Engineer: The target is the CXXC motif containing zinc binding protein from Spermatophyta, the seed plants; the sequence here may be only one domain of it. The site is a chemical puzzle: many acidic side chains surround a few nonpolar and aromatic patches. A binder has to answer the charge without giving up close packing.

Target: MVKLVLKIAADLENLTNLQPQGGCDDPNFSYLFKLRCGNCGELSEKETCVSLADTVPVPHSKGSTNLVQKCKFCAREGTVTMIPGHGKPLTLEDSEAGKFVPLMQFDSRGYELVDFVFDGSWKVESVGGTKFEGVDLSAGEYAEYDEKGECPVMISNLRSTFDVVK

Starting binder, a 79-residue minibinder: GFRRRFRRKIRREYRIVQKMREVARRIAREIEEAGGNDPELQRELEDAKREIREYRRRIQAELHEEFREWKERERRRNQ

Folding the sequences together gives this model.
Amino acid sequence: MVKLVLKIAADLENLTNLQPQGGCDDPNFSYLFKLRCGNCGELSEKETCVSLADTVPVPHSKGSTNLVQKCKFCAREGTVTMIPGHGKPLTLEDSEAGKFVPLMQFDSRGYELVDFVFDGSWKVESVGGTKFEGVDLSAGEYAEYDEKGECPVMISNLRSTFDVVK
Amino acid sequence: GFRRRFRRKIRREYRIVQKMREVARRIAREIEEAGGNDPELQRELEDAKREIREYRRRIQAELHEEFREWKERERRRNQ
Repeated sequence: MVKLVLKIAADLENLTNLQPQGGCDDPNFSYLFKLRCGNCGELSEKETCVSLADTVPVPHSKGSTNLVQKCKFCAREGTVTMIPGHGKPLTLEDSEAGKFVPLMQFDSRGYELVDFVFDGSWKVESVGGTKFEGVDLSAGEYAEYDEKGECPVMISNLRSTFDVVK
Repeated sequence: GFRRRFRRKIRREYRIVQKMREVARRIAREIEEAGGNDPELQRELEDAKREIREYRRRIQAELHEEFREWKERERRRNQ
């Protein structure tokens, strides 16, 4: 089984420290993505939602996980377990360098994770010190005017990847 | 209203910046593939970066002035 890290990148204009509203390890932040079955290769039709607060028992085991999923096509059962403590905000410097930053790690058994969705509520701050909370990225962009900093602010070109962690 | 249209204008302007950044990123990748020491490509990258800075400065000044003018109109309406 393989550890995966979800990473994100974005173009930030006059903004820094883009992150989930409660931080990357917010127990109630829902990470949304699709599953590809590791046995048969079928991609799920709908996004799957996991959060640190939502735990379930692992079948036939004493442990717990964040998702137990049976493939609709081949019936193989797998799990996805979230591993907190590895995420960081996307800074202006990261954005300028085109870097991806980690948000969350996953121990995935039986599934590949793909197609992260920028849903939920986000926070970011302007270079002038203004805090923007409750930011909605679902349309792929966010634009606003920072009155205190007297400049426009923008988030665009949202990107994500799931990389294997050694 | 004004705020909705203004946000739309901000989005349009920064989509242009995004396209300019894609050009710069392509040049940066070409430098990497060439082993990192190509003076002509380095100059092209710096030119692209300068164009981005100049365009950003201009649109920020234009948007600031437009916002100031709107705020002045709103102030007069409340007198």

Analyst: Everything we say about structure and binding here is computed from predicted interfaces; nothing has been measured. In the starting model, two binder helices share the work. On helix 1, F6 and I10 cover target Y145, I10 and Y14 reach P152, and arginines pair with acids including E13, E144 and E147. On helix 2, L63 meets P152, F67 lies against Y145, and H64 sits by E150. This is our first reference.

Engineer: Take F6→L with V17→S, both on helix 1. Claim: this mutant is a better binder than the reference. Agree or disagree?

Analyst: Disagree; it is predicted to bind worse, so the reference stays. L6 still touches target Y145, but a leucine can't offer an aromatic ring, which may make it a poorer partner there. V17 only grazes E13, and S17 loses even that. The two edits come together, so the blame can't be divided.

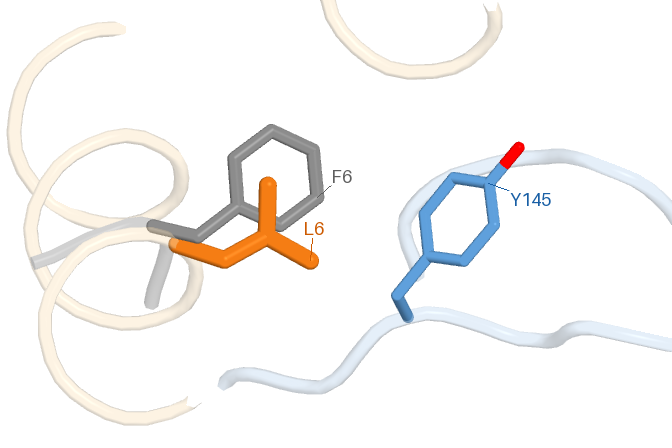
F6→L beside target Y145, with the old side chain in gray, the new one in orange and the target in blue. Only one of the repeated predictions is pictured each time, with dashes for its possible hydrogen bonds; some don't hold up in repeat predictions, and the text doesn't count them.

Engineer: Now R3→L, R15→N and F67→L together. Is this mutant a poorer binder of the target than the reference?

Analyst: Yes, a much poorer one by prediction, and the reference is unchanged. R3 and R15 start out in salt bridges with target E147 and E141. L3 has no steady contact, and N15 barely reaches E141. L67 keeps Y145 but loses E147. Losing two positive charges beside acids probably hurts, though the share of each edit is unknown.

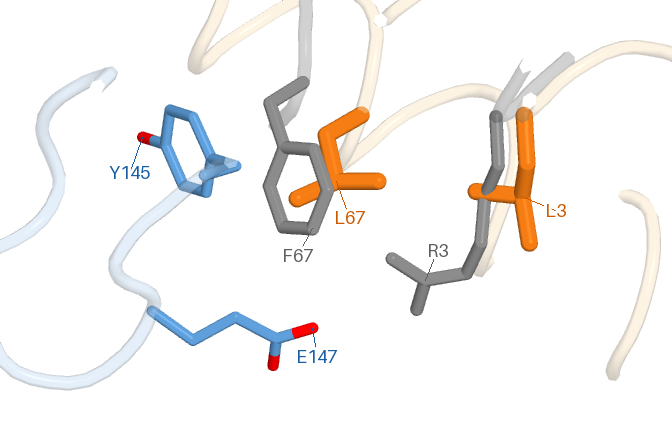
R3→L and F67→L, shown with target residues Y145 and E147.

Engineer: V17→A on its own, then. How would binding to the target shift?

Analyst: It would probably not shift, according to the prediction, and the reference is kept. V17 makes only a marginal contact with target E13, and A17 makes none. With so little contact to lose, a smaller side chain plausibly costs little.

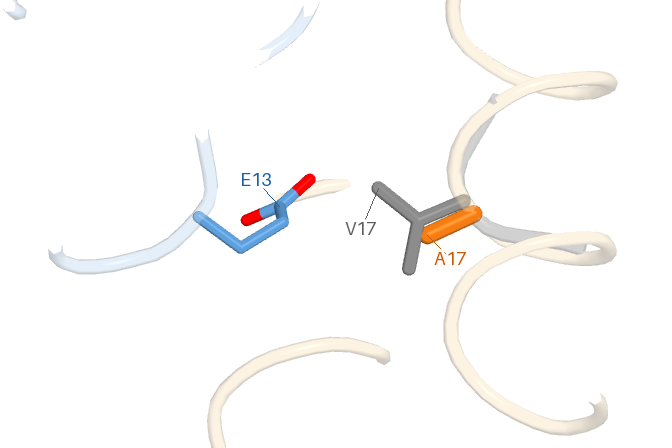
V17→A, shown with target residue E13.

Engineer: F67→Y, on helix 2. For binding to the target, is this an upgrade or a downgrade?

Analyst: Neither; it is predicted to be a sideways move, and the reference stays. Y67 still packs against target Y145 and E147, and its hydroxyl allows an added H-bond to E147. Meanwhile K71 drops its salt bridge with that same E147, so the gain and the loss may offset each other.

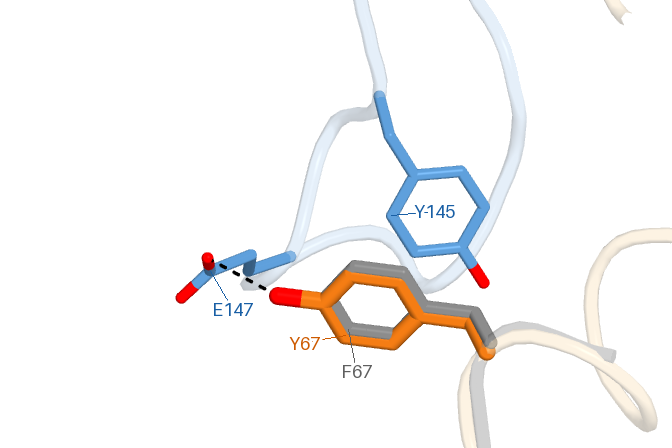
F67→Y, shown with target residues Y145 and E147.

Engineer: R7→L removes a charge that sits right by an acid. Claim: this mutant is a better binder than the reference. Agree or disagree?

Analyst: Disagree; it's predicted to be about equal, and the reference holds. R7 has both packing and a salt bridge with target E144. L7 keeps only the packing, but binder R3 swings from E147 to pair with E144. That neighbor may be making up for the missing charge.

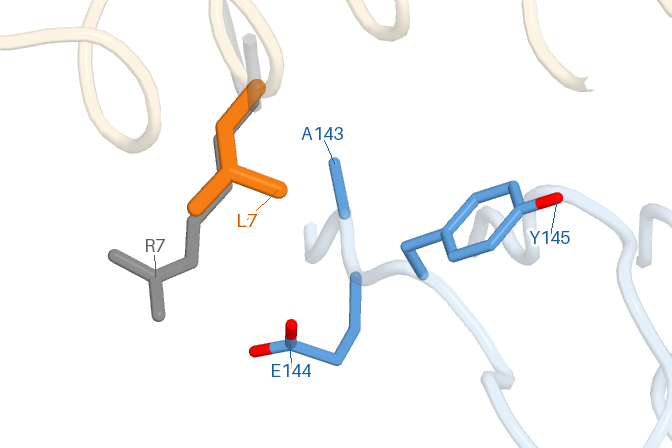
R7→L, shown with target residues A143, E144 and Y145.

Engineer: I10→L only changes the shape of a greasy side chain. Is it a poorer binder of the target than the reference?

Analyst: Yes, a poorer binder by prediction, so the reference stays. I10 packs against target A143, Y145 and P152. L10 keeps P152 but trades the other two for E144. The two side chains are equal in size, so the likely problem is where the branch falls: the leucine gives up nonpolar and aromatic neighbors for a charged one.

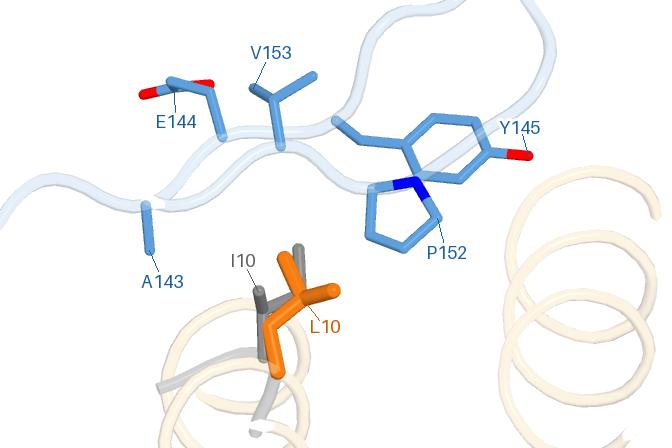
I10→L, shown with target residues A143, E144, Y145, P152 and V153.

Engineer: R3→K with F67→L keeps the positive charge at position 3. How would binding to the target shift?

Analyst: It would likely weaken, the prediction says, and the reference is not replaced. K3 barely reaches target E147, where R3 has a salt bridge. L67 still contacts Y145 and E147, but without a ring. Binder H64 also loses its H-bond to Y145. Either edit could be responsible.

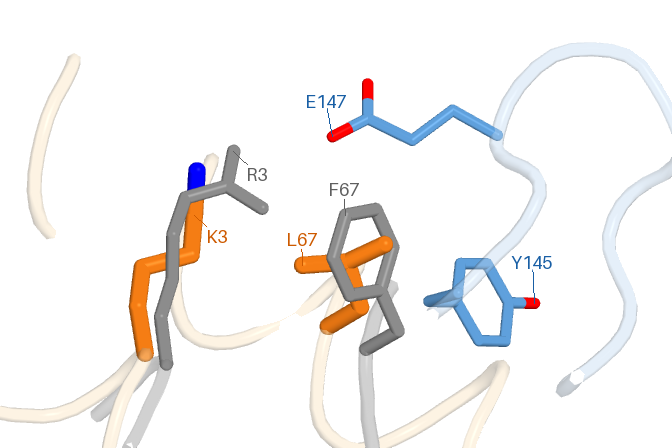
R3→K and F67→L, shown with target residues Y145 and E147.

Engineer: Back to position 7, with the charge reversed: R7→E. Upgrade or downgrade?

Analyst: A downgrade, as predicted, and the reference stands. The salt bridge with target E144 is gone, and E7 now sits near it with the same negative charge, though it does pack on A143. Repulsion between the two acids is the likely cost.

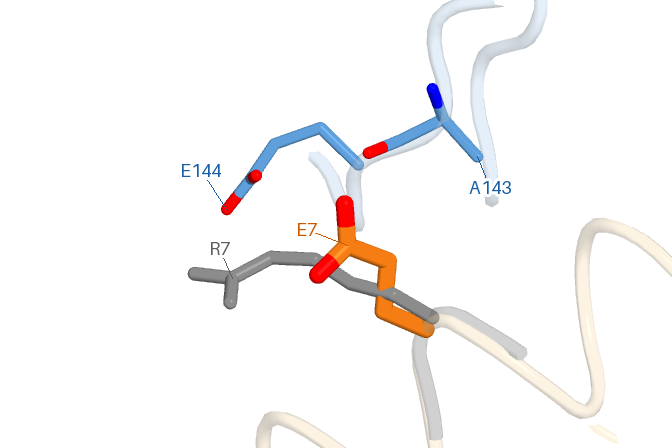
R7→E, shown with target residues A143 and E144.

Engineer: H64→K, on helix 2. Claim: this mutant is a better binder than the reference. Agree or disagree?

Analyst: Agree, it is predicted to bind better, and it becomes the new reference. H64 has an H-bond to target Y145 and packs on E150. K64 gives up the H-bond but keeps the packing and adds a salt bridge with E150. A full positive charge probably suits that acid better than a histidine, which is mostly neutral. This comes even though binder R25 loses its salt bridge with D11.

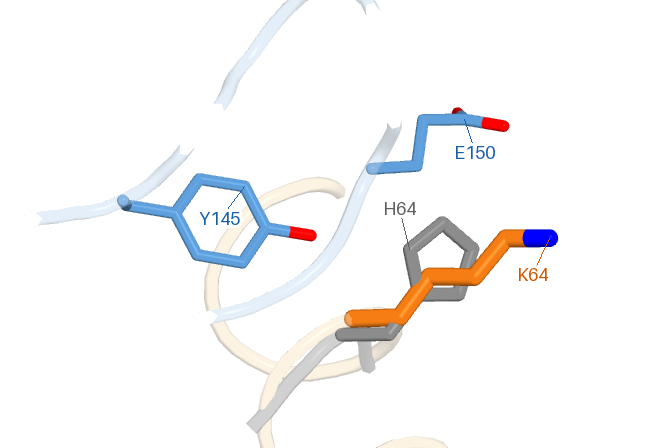
H64→K, shown with target residues Y145 and E150.

Engineer: With K64 in place, try R15→S, L63→Q and F67→Y. Is this mutant a poorer binder of the target than the reference?

Analyst: Yes, a poorer binder by prediction, and the K64 reference remains. S15 can't hold R15's salt bridge with target E141. Q63 still packs on P152, but puts a polar group where a greasy one was. Y67 gains an H-bond to E147 while K71 loses its salt bridge there. F67→Y alone came out about even earlier, so suspicion leans toward the other two, without separating them.

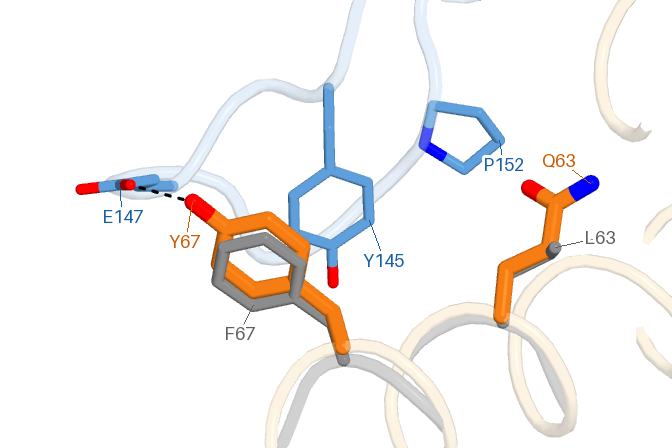
L63→Q and F67→Y, shown with target residues Y145, E147 and P152.

Engineer: R7→Y with R56→K. How would binding to the target shift?

Analyst: It would likely weaken, by prediction, so the reference stays. Y7 keeps its packing on target E144 but has an H-bond in place of the salt bridge. K56 preserves R56's salt bridge with E13. The visible change is at position 7, yet R7→L also lost that charge at no clear cost, so the contacts don't fully explain this.

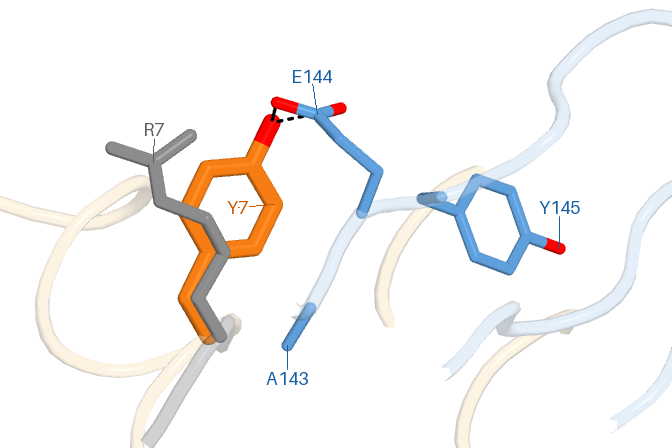
R7→Y, shown with target residues A143, E144 and Y145.

Engineer: And R7→N with K71→R? Upgrade or downgrade?

Analyst: A downgrade, again as predicted, with no change of reference. N7 packs on target E144 and H-bonds to it, R71 keeps the salt bridge with E147, and binder R3 adds one with E144. On contacts alone this looks sound, so the reason remains open.

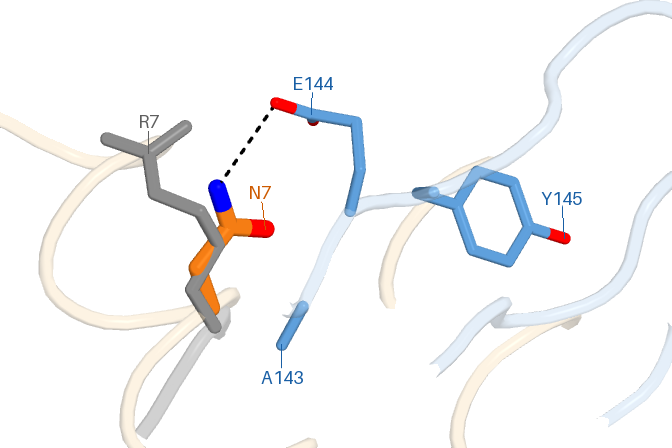
R7→N, shown with target residues A143, E144 and Y145.

Engineer: F67→W puts a larger ring on helix 2. Claim: this mutant is a better binder than the reference. Agree or disagree?

Analyst: Disagree; it's predicted to be about equal, and the reference is kept. W67 packs on target Y145 and E147 just as F67 does. Elsewhere, binder R3 moves its salt bridge from E147 to E144. The site seems to accept the extra bulk without rewarding it.

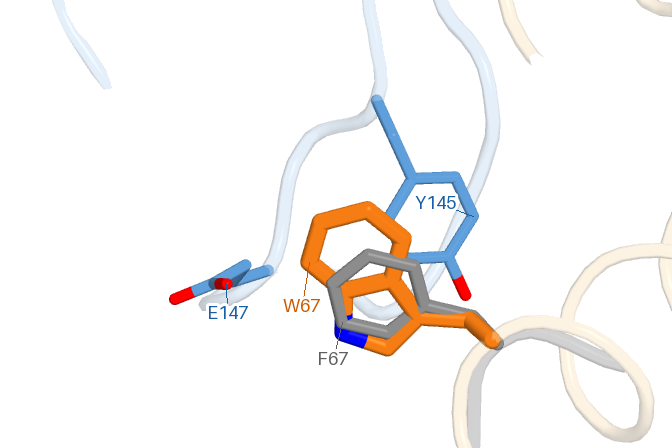
F67→W, shown with target residues Y145 and E147.

Engineer: R25→W, near the far end of helix 1. Is it a poorer binder of the target than the reference?

Analyst: No, an equivalent binder by prediction, and the reference stays. In this reference R25 has no steady contact with the target, and neither does W25. An edit that touches nothing before or after would be expected to matter little.

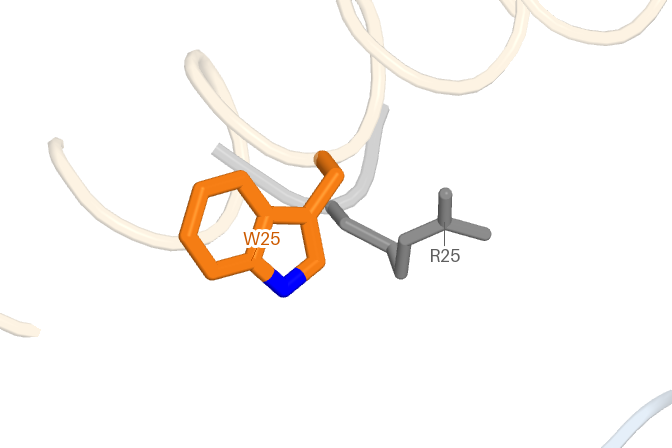
R25→W, with no target residue close enough to be drawn.

Engineer: Now F6→Y, R11→Y and K64→A at once. How would binding to the target shift?

Analyst: It would likely weaken a great deal, the model predicts, so the reference stands. Y6 still packs on target Y145, and Y11 on E141, A143 and M154, as the old residues do. A64, however, barely reaches E150, losing both the packing and the salt bridge. That is the clearest loss, though the other edits may contribute.

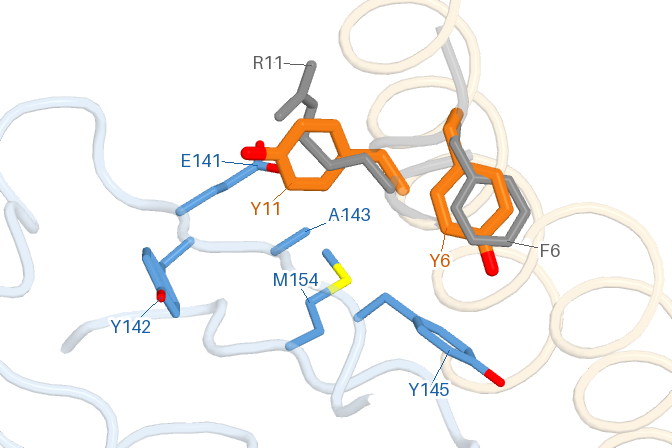
F6→Y and R11→Y, shown with target residues E141, Y142, A143, Y145 and M154.

Engineer: R21→K with Q60→E adds an acid to a binder facing an acidic site. Upgrade or downgrade?

Analyst: An upgrade, by prediction, and the new reference. K21 keeps R21's salt bridge with target E13. E60 still packs on P152 and gains an H-bond to N14, which binder Y14 now also reaches. Those polar contacts may outweigh the loss of K64's salt bridge with E150, but the two edits can't be credited separately.

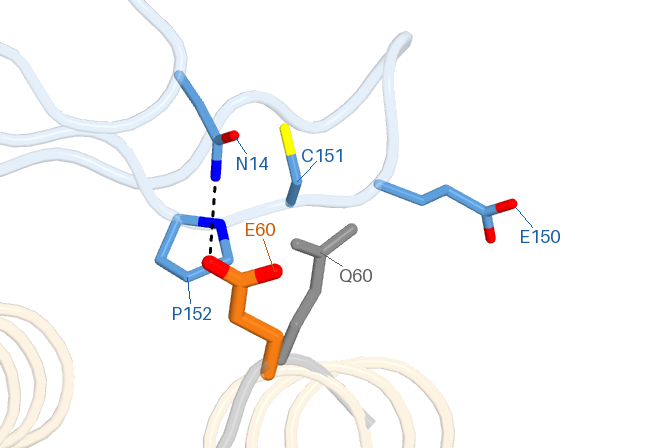
Q60→E, shown with target residues N14, E150, C151 and P152.

Engineer: Last, I16→P, Q18→R and R25→W. Claim: this mutant is a better binder than the reference. Agree or disagree?

Analyst: Agree, it is predicted to bind better, and it replaces the reference. In this reference R25 has a salt bridge with target D11. W25 gives that up to pack on E96, A97 and G98 and to H-bond with the backbone of E96. K21 shifts from E13 to pair with D11 and E96, and R18 packs more firmly on N157 than Q18. The broader aromatic contact plausibly helps, but the edits aren't separated. Position 16 touches nothing before or after, and proline is usually risky within a helix.

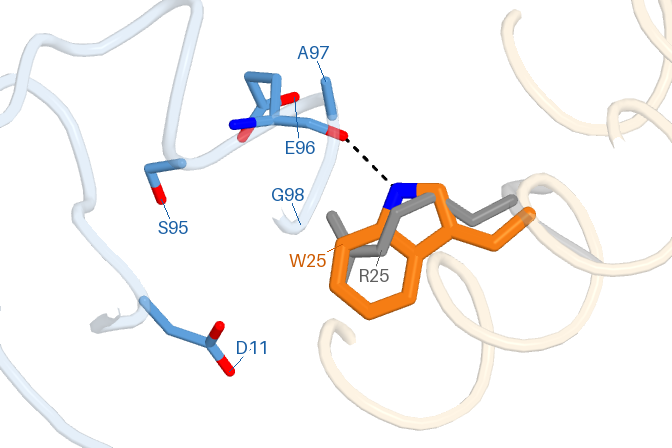
R25→W, with the old binder laid onto the new pose, shown with target residues D11, S95, E96, A97 and G98.

Engineer: So which design finishes as the overall best?

Analyst: This last one, predicted to be far better than the start. It carries I16→P, Q18→R, R21→K, R25→W, Q60→E and H64→K.

Final binder: GFRRRFRRKIRREYRPVRKMKEVAWRIAREIEEAGGNDPELQRELEDAKREIREYRRRIEAELKEEFREWKERERRRNQ

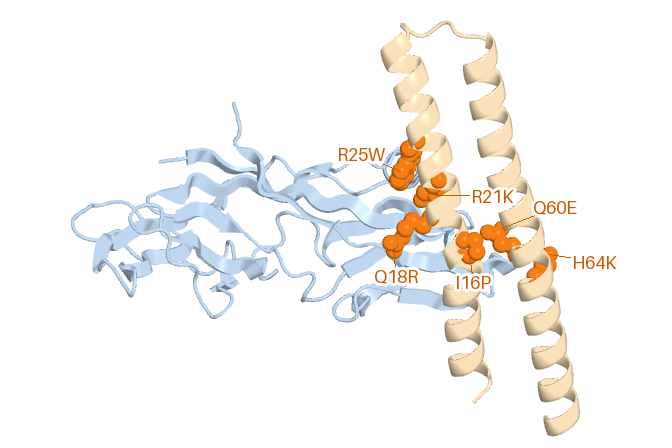
The whole final complex, target in pale blue and binder in pale orange, with the side chains that differ from the start as orange spheres.

Engineer: What does this target want from a binder, then?

Analyst: The predictions favor a nonpolar, aromatic center ringed by positive charge. I10 should stay isoleucine, since leucine alone is predicted to be worse. Position 67 accepts phenylalanine, tyrosine or tryptophan about equally, while leucine appears only in weaker combinations. Keeping F6 and L63 looks prudent, though their replacements were never tested alone.

Around that center, lysine at 64 facing target E150 has the clearest support, as a single edit. Arginines at 3 and 15 look worth keeping for E147 and E141, again only on combined evidence. At position 7, beside E144, avoid glutamate; leucine is tolerated, while tyrosine and asparagine appear only in weaker pairs.

At the far end of helix 1, W25 does little alone but belongs to a favored trio, so its value may depend on its surroundings. E60 shows that one acid can fit where it finds a polar partner such as N14, but it, too, came with another edit. Above all, avoid placing negative charge against the target's acids without such a partner, or trimming side chains that already hold them.